An antibody Fv against Mycobacterium tuberculosis glutamyl-tRNA synthetase

The binder covered a mostly helical surface of Mycobacterium tuberculosis glutamyl-tRNA synthetase, the enzyme that loads glutamate onto tRNA. There, a stretch rich in lysine and arginine lay beside a hydrophobic patch of proline, phenylalanine and leucine. Every structure and outcome described here was computed rather than measured.

Target sequence: MQTRIVVLGDAWELLKFFNDDQYVIDPKAAAKELGPDGAAVLDAALAALTSVTDWTAPLIEAALKDALIEGLALKPRKAFSPIRVAATGTTVSPPLFESLELLGRDRSMQRLRAARQLVGHA

Starting Fv: VH: EVQLLESGPGLVKPSQTLSLTCTVSGGSINEEFLPWSWIRQHPGKGLEWIGYIDVYEYTNYNPSLKSRVAMSVDTSKNQFSLTLSSVTAADTAVYYCARTGESNDAIAIWGQGTLVTVSS VL: DIQMTQSPSSLSASVGDRVTIACRASQSVGIDLNWYQQKPGKAPKLLIYAASTLQSGVPSRFSGSGSGTDFTLTISSVRPEDFATYFCQQDFSTSFTFGQGTKVDIK

Co-folded model of the target and the binder:
């Protein structure tokens, strides 16, 4: 038996965004990542993800990479931080593309749209 | 706490490929969208950014070097690597591996540097 | 590429002097401008990021200002440990570039 104790509070804080009742966008993360540049990222991400027919981490990543890294010539942190905040509510989270896969297409798209509406409020 | 250490041959012959590895300790390379960079400094001169890579192997390379540069990440060894092909004496420099800040793109953490000499 | 030009290339100062170093970008980089200190035989050390934000652990005598194309690093009262070479660097684009450096020597 492993003698290290994993604090349940730490695991909860990292994973609670998977529960819609517990999901909330941290105001500090929103102020940092959901400004005008974040709006452009979310618009491009929403457009690209609309065409993803099979909602898997590799296909989600490919669509976002093509739209953001290639299409907008963004640095990875600039491309993906707004999406992480939109999907998980924070700037520190489990792997993004796997998180989007596990959330499912409808919840992922709903959260990206909701975050897009917050631009300028934080 | 995060520390970076460059390793590789200190002497490379012209036309060969320079290969360097950076070992990360006190932290994990397996953090999303965190750029891992290579920078070099020619003797008595300034700094030249070579490029960066992240754990998804998204890369950007200095346009003047792009045709000769490749980078890779090995998360199982907590390492990232640089190759520079077709080297000449002009590639003699101290090579640094480096990492940005967690919330900004400034280069906050630097390795100690390793001198690579290209000579016959 | 965005070219970064520092002035002066070198300067001499006495302990206690106010030192200013200029950095000019060939096109606007907003506030995406960083400053580094390098001592002989050592790796560079980040001093300032985002034009004016002091890196943790850096003495308050260091300050940065500017936006767009023109930036300044200031040392309000130079200490013996501040004699080094200073570099500006932009991280606005996907291709980072450094200034050529400014050496600050003891007068």
């Amino acid at each position: 038996m492993q003698t290290r104790i994993v604090v349940l509070g730490d695991a909860w804080e990292l994973l609670k965004f998977f529960n819609d009742d517990q999901y909330v966008i941290d105001p500090k993360a929103a102020a940092k990542e959901l400004g005008p540049d974040g709006a452009a990222v979310l618009d491009a991400a929403l457009a690209a993800l609309t065409s993803v027919t099979d909602w898997t981490a590799p296909l989600i990543e490919a669509a976002l990479k093509d739209a953001l890294i290639e299409g907008l010539a963004l640095k990875p942190r600039k491309a993906f931080s707004p999406i992480r905040v939109a999907a998980t509510g924070t700037t520190v989270s489990p792997p993004l593309f796997e998180s989007l896969e596990l959330l499912g297409r409808d919840r992922s798209m709903q959260r990206l749209r909701a975050a897009r509406q917050l631009v300028g409020h934080a | 706490e995060v520390q970076l250490l460059e390793s590789g041959p200190g002497l490379v012959k012209p036309s060969q490929t320079l290969s360097l590895t950076c070992t990360v300790s006190g932290g994990s390379i397996n953090e999303e969208f965190l750029p891992w960079s290579w920078i070099r400094q020619h003797p008595g001169k300034g700094l030249e950014w070579i490029g960066y890579i992240d754990v998804y192997e998204y890369t950007n390379y200095n346009p003047s070097l792009k045709s000769r540069v490749a980078m890779s990440v090995d998360t199982s060894k907590n390492q990232f690597s640089l190759t520079l092909s077709s080297v000449t004496a002009a590639d003699t420099a101290v090579y640094y591996c480096a990492r940005t800040g967690e919330s900004n793109d400034a280069i906050a953490i630097w390795g100690q540097g390793t001198l690579v000499t290209v000579s016959s | 590429d965005i070219q970064m030009t520092q002035s002066p290339s070198s300067l001499s100062a006495s302990v206690g002097d106010r030192v200013t170093i200029a950095c000019r970008a060939s096109q606007s980089v907003g506030i995406d401008l960083n400053w580094y200190q390098q001592k002989p035989g050592k790796a560079p050390k980040l001093l300032i990021y985002a034009a004016s934000t002091l890196q943790s652990g850096v003495p308050s005598r260091f300050s940065g200002s500017g936006s767009g194309t023109d930036f300044t690093l200031t040392i309000s009262s130079v200490r013996p440990e501040d004699f080094a070479t200073y570099f500006c660097q932009q991280d606005f684009s996907t291709s980072f570039t450094f200034g050529q450096g400014t050496k600050v020597d003891i007068k």

Residues are numbered sequentially along each chain, without an antibody numbering scheme. At the outset, heavy-chain Phe33, Tyr52, Tyr56 and Tyr58 lay over the patch around target Pro76, Phe80 and Phe97. Heavy-chain Glu32 paired with target Arg84, heavy-chain Asp105 paired with target Lys75 and Arg77, and light-chain CDR-L3 also met Lys75. Each design was built on, and compared with, the best one so far, called the working design.

The first design, heavy-chain Asp54Thr in CDR-H2, was predicted to be beneficial. The aspartate had only grazed target Pro76, whereas threonine packed against it. A proline ring offers a carboxylate no partner, so an uncharged side chain with a methyl group probably suited it better. Thr54 entered the working design.

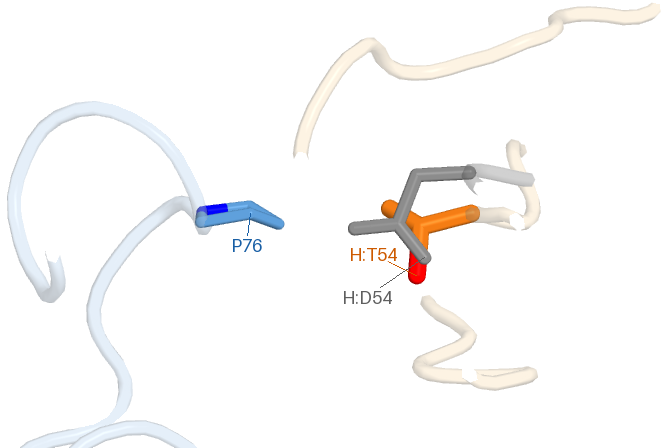
Heavy-chain Asp54Thr beside target Pro76, with the old side chain in gray, the new one in orange and the target in blue. Here and below, any dashes link polar atoms that lie close in one sampled model; the discussion ignores those that don't recur across predictions.

With heavy-chain Phe33Leu + Tyr58Leu, computed binding fell sharply, and the pair was dropped. Phe33, in CDR-H1, had rested on target Pro76, Phe80, Leu96 and Phe97. Tyr58, in CDR-H2, had hydrogen-bonded to target Glu61 and packed against it, Lys65, Ile69 and Phe80. The variant could not be placed reliably on the target. Leucine is hydrophobic but lacks a ring's reach and flat face, which may explain the loss, though neither substitution was tested alone.

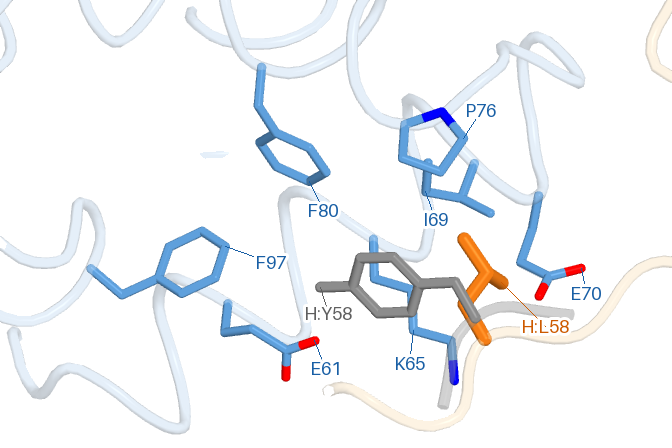
Heavy-chain Tyr58Leu, overlaid on the earlier design's pose, near target Glu61, Lys65, Ile69 and Phe80.

Heavy-chain Leu34Ile + Glu102Asp was expected to give a stronger binder. In CDR-H1, Leu34 had made no consistent target contact, and isoleucine just brushed target Arg77. In CDR-H3, Glu102 had skimmed that arginine, while Asp102 hydrogen-bonded to it through the backbone. The shorter acid may have helped the loop settle around Arg77, but the two contributions could not be separated. Both were carried forward.

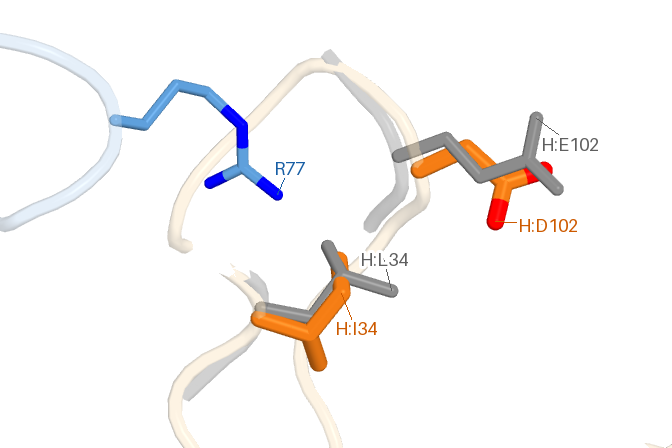
Heavy-chain Leu34Ile and Glu102Asp with target Arg77.

Heavy-chain Asn104His was predicted to be neutral and was not kept. Asparagine and histidine made the same backbone hydrogen bond to target Arg77, a contact that need not depend on the side chain.

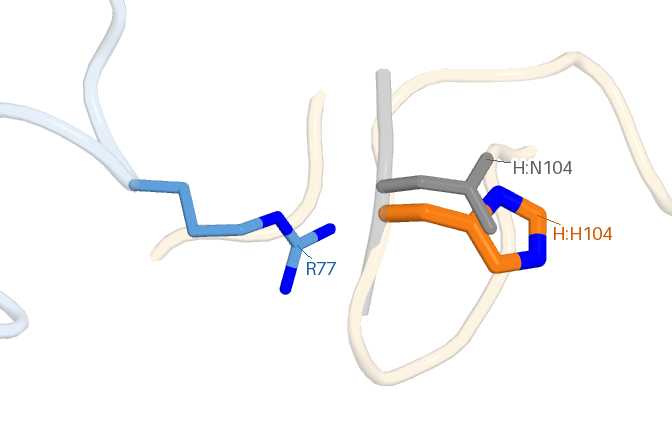
Heavy-chain Asn104His beside target Arg77.

For heavy-chain Glu32Asp + Phe33Met, computed binding went down, so the working design stood. Asp32 preserved the salt bridge to target Arg84 and the hydrogen bond to the Leu96 backbone, and no longer sat close to the like charge of target Glu98. However, it lost the glutamate's packing on Pro95 and Leu96. Met33 reached target Phe80 and Phe97 but gave up Pro76 and Leu96. Elsewhere, heavy-chain Ser103 gained a backbone hydrogen bond to target Lys32, and heavy-chain Asp105 shifted its packing from target Lys75 to Arg77. Thinner coverage of the hydrophobic patch was the likeliest cost.

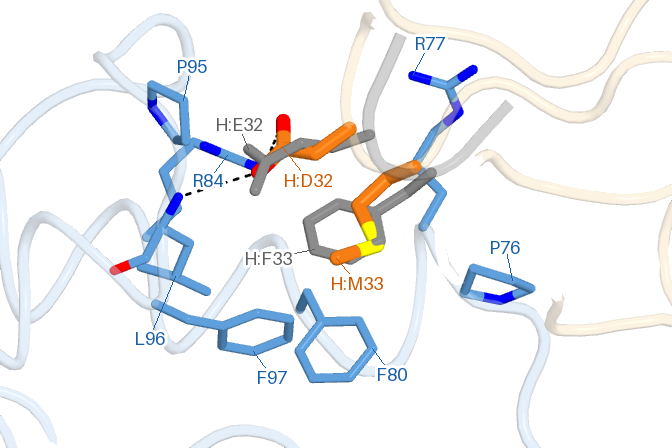
Heavy-chain Glu32Asp and Phe33Met with target Pro76, Phe80, Arg84, Pro95, Leu96 and Phe97.

Heavy-chain Ser103Thr + light-chain Ser93Thr left computed binding about level and was set aside. Before and after, heavy-chain position 103 lay at the fringe of target Lys32 and Arg77, and light-chain position 93 at the fringe of target Lys75. The added methyl groups apparently found little to pack against.

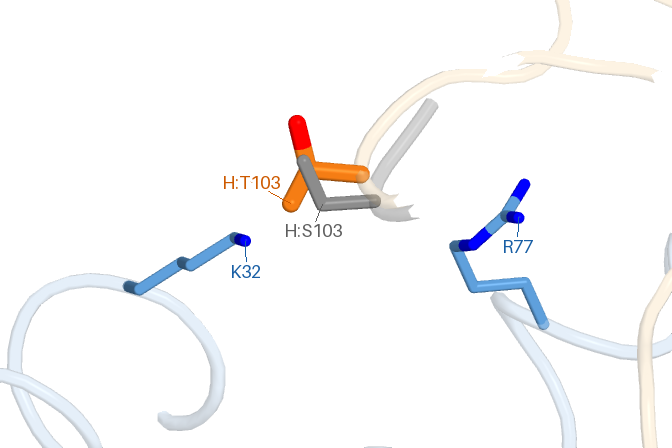
Heavy-chain Ser103Thr near target Lys32 and Arg77.

Heavy-chain Tyr52Glu + Asp105Asn was predicted to be strongly deleterious and was discarded. Tyr52 had packed on target Pro76, and Asp105 had formed salt bridges with target Lys75 and Arg77. No dependable binding mode emerged for the variant. It put a charge in place of a ring facing proline and neutralized the partner of the basic residues, and either could have been responsible.

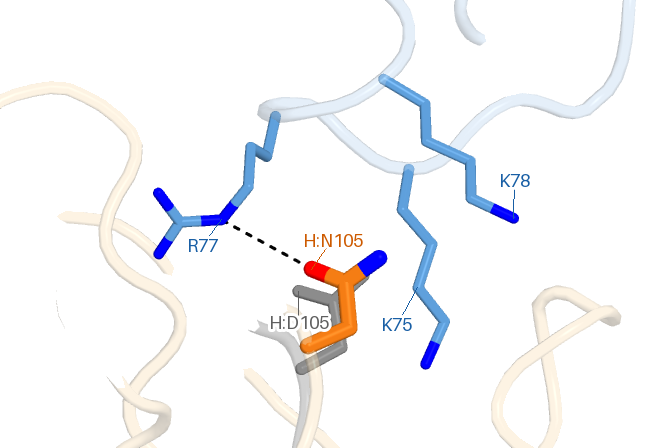
Heavy-chain Asp105Asn with target Lys75, Arg77 and Lys78.

Taken alone, heavy-chain Ser103Thr made no appreciable difference to computed binding and was not retained. Threonine, like serine, had only glancing contact with target Lys32 and Arg77, consistent with a peripheral position.

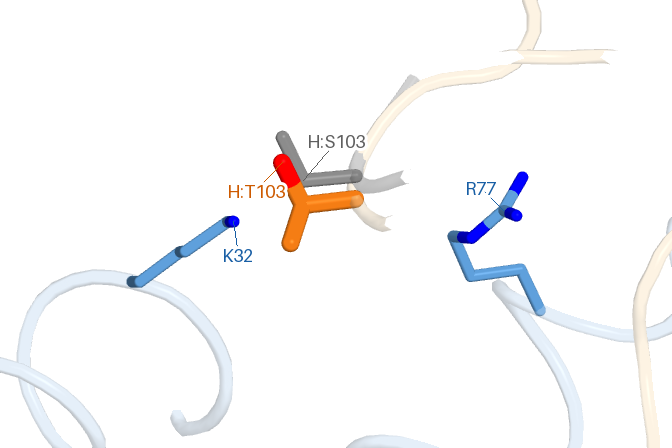
Heavy-chain Ser103Thr, as a single substitution, near target Lys32 and Arg77.

Heavy-chain Pro35Leu, in CDR-H1, was expected to bind about as well as the working design, which stayed in place. Proline had just reached target Arg77, whereas leucine packed on target Pro76. Meanwhile, heavy-chain Phe33 lost its contact with target Phe97, and heavy-chain Asn104 its backbone bond to Arg77. The gain and losses may have cancelled.

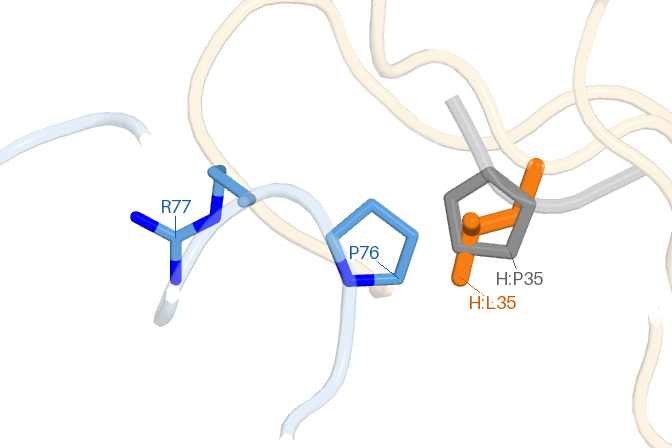
Heavy-chain Pro35Leu with target Pro76 and Arg77.

Heavy-chain Glu32Ser + Tyr58Gln was expected to be a much weaker binder and went no further. The prediction gave no trustworthy complex, so new contacts could not be read. Serine could not supply the glutamate's salt bridge to target Arg84, and glutamine, though able to hydrogen-bond, had no ring to lay against target Ile69 and Phe80. Either loss, or both, may have mattered.

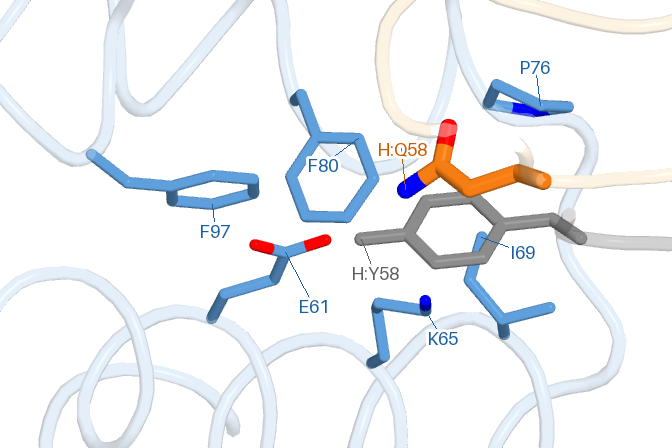
Heavy-chain Tyr58Gln among target Glu61, Lys65, Ile69 and Phe80.

After heavy-chain Thr100Asp, in CDR-H3, computed binding dropped steeply, and threonine was retained. It had made only marginal contact with target Arg77, and an acid near arginine might have seemed attractive. Yet aspartate made no lasting target contact, and heavy-chain Gly101 and Asn104 lost their backbone hydrogen bonds to Arg77. Thr100 therefore probably supported the loop shape that presented those backbone groups.

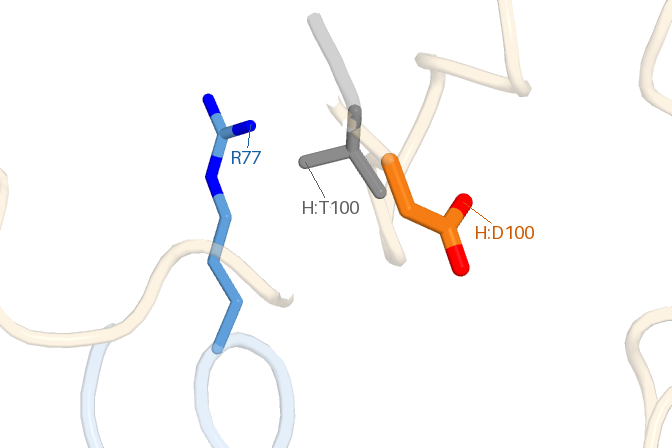
Heavy-chain Thr100Asp near target Arg77.

The combination heavy-chain Ser103Thr + Asn104His was predicted to be neutral and was not adopted. Position 103 stayed at the margin of target Lys32 and Arg77, while His104 this time only grazed Arg77. The backbone bond made by Asn104 thus appeared dispensable when the other contacts held.

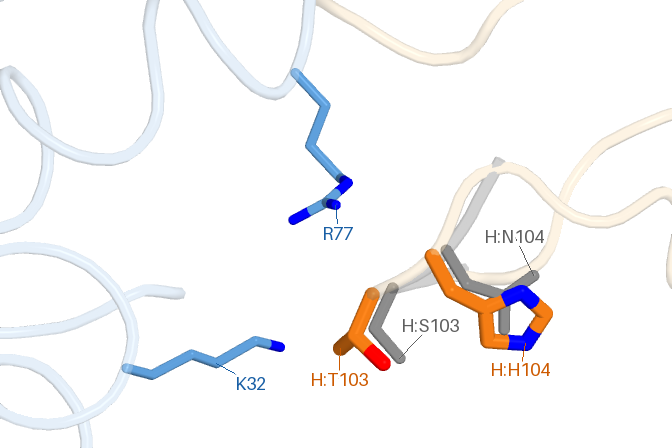
Heavy-chain Ser103Thr and Asn104His with target Lys32 and Arg77.

Heavy-chain Asn104His + light-chain Ser93Thr produced essentially no change in computed binding, and neither was kept. Histidine again lacked the backbone bond to target Arg77, while heavy-chain Ser103 gained one to target Lys32. Light-chain Thr93 remained as loosely associated with target Lys75 as serine had been.

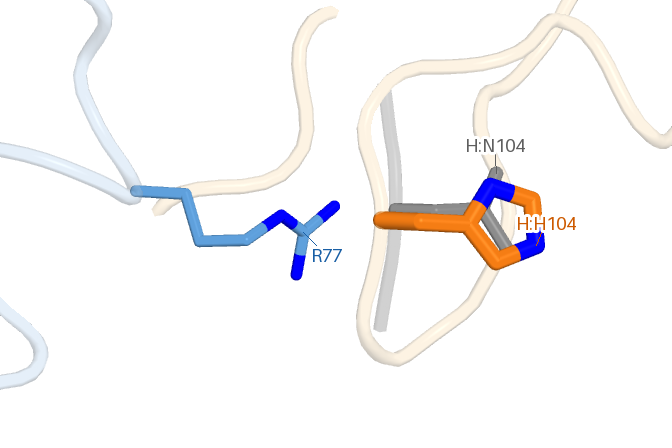
Heavy-chain Asn104His near target Arg77.

With heavy-chain Ser103Glu + light-chain Thr94Ile, computed binding held steady, leaving the working design unchanged. Glu103 turned a slight contact with target Lys32 into a salt bridge, and light-chain position 94 exchanged packing on target Lys75 for packing on Ala73. A salt bridge at the rim competes with water and may have been worth little, or the lost Lys75 contact may have offset it.

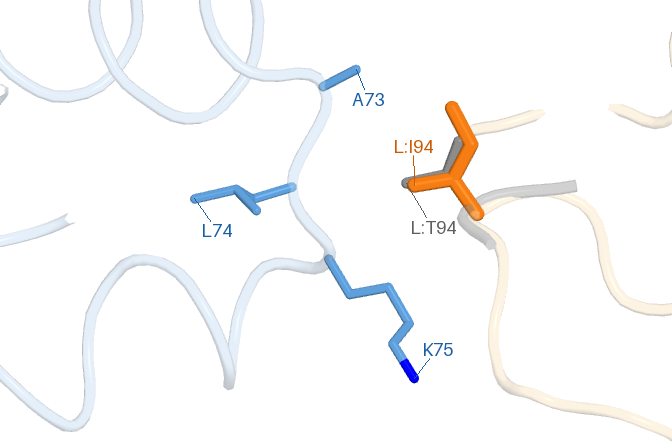
Light-chain Thr94Ile with target Ala73, Leu74 and Lys75.

Heavy-chain Tyr58Phe + light-chain Phe92Tyr was predicted to be neutral and was not taken up. Phe58 gave up the hydrogen bond to target Glu61 but kept the tyrosine's packing and added target Phe97. Light-chain position 92 hardly reached target Lys75 with either ring. Set beside the leucine and glutamine variants, this suggested that the ring at heavy-chain 58 mattered more than its hydroxyl.

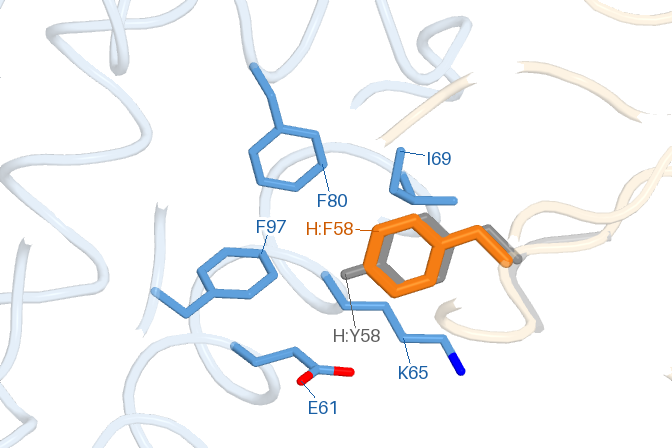
Heavy-chain Tyr58Phe with target Glu61, Lys65, Ile69, Phe80 and Phe97.

The best design overall carried heavy-chain Leu34Ile + Asp54Thr + Glu102Asp. It had a confidently modelled interface and was expected to be a much stronger binder than the starting Fv.

Final Fv: VH: EVQLLESGPGLVKPSQTLSLTCTVSGGSINEEFIPWSWIRQHPGKGLEWIGYITVYEYTNYNPSLKSRVAMSVDTSKNQFSLTLSSVTAADTAVYYCARTGDSNDAIAIWGQGTLVTVSS VL: DIQMTQSPSSLSASVGDRVTIACRASQSVGIDLNWYQQKPGKAPKLLIYAASTLQSGVPSRFSGSGSGTDFTLTISSVRPEDFATYFCQQDFSTSFTFGQGTKVDIK

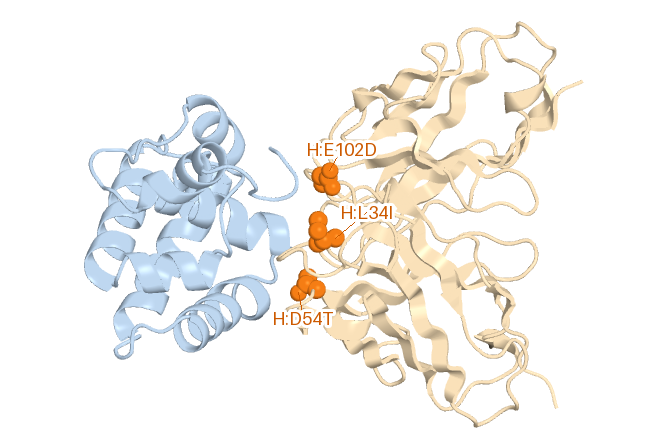
The whole final complex, with the target in pale blue, the binder in pale orange and the side chains that differ from the start as orange spheres.

Over target Pro76, Phe80 and Phe97, the predictions favored aromatic rings at heavy-chain 33, 52, 56 and 58, with threonine rather than aspartate at 54. Position 56 was never varied, and the other rings were changed only in pairs with another substitution. For the basic residues, they favored heavy-chain Glu32 against target Arg84, heavy-chain Asp105 against target Lys75 and Arg77, and light-chain Asp91, Thr94 and Phe96 around Lys75, although position 94 tolerated isoleucine. Target Arg77 was best met by the CDR-H3 backbone, with heavy-chain Thr100 retained and Asp102 accompanied by Ile34.

Heavy-chain 35, 103 and 104 and light-chain 92 and 93 accepted the substitutions tried without predicted gain. The predictions argued against replacing the rings with aliphatic or polar side chains, removing the salt-bridging acids, or putting aspartate at heavy-chain 100 simply because an arginine lay nearby.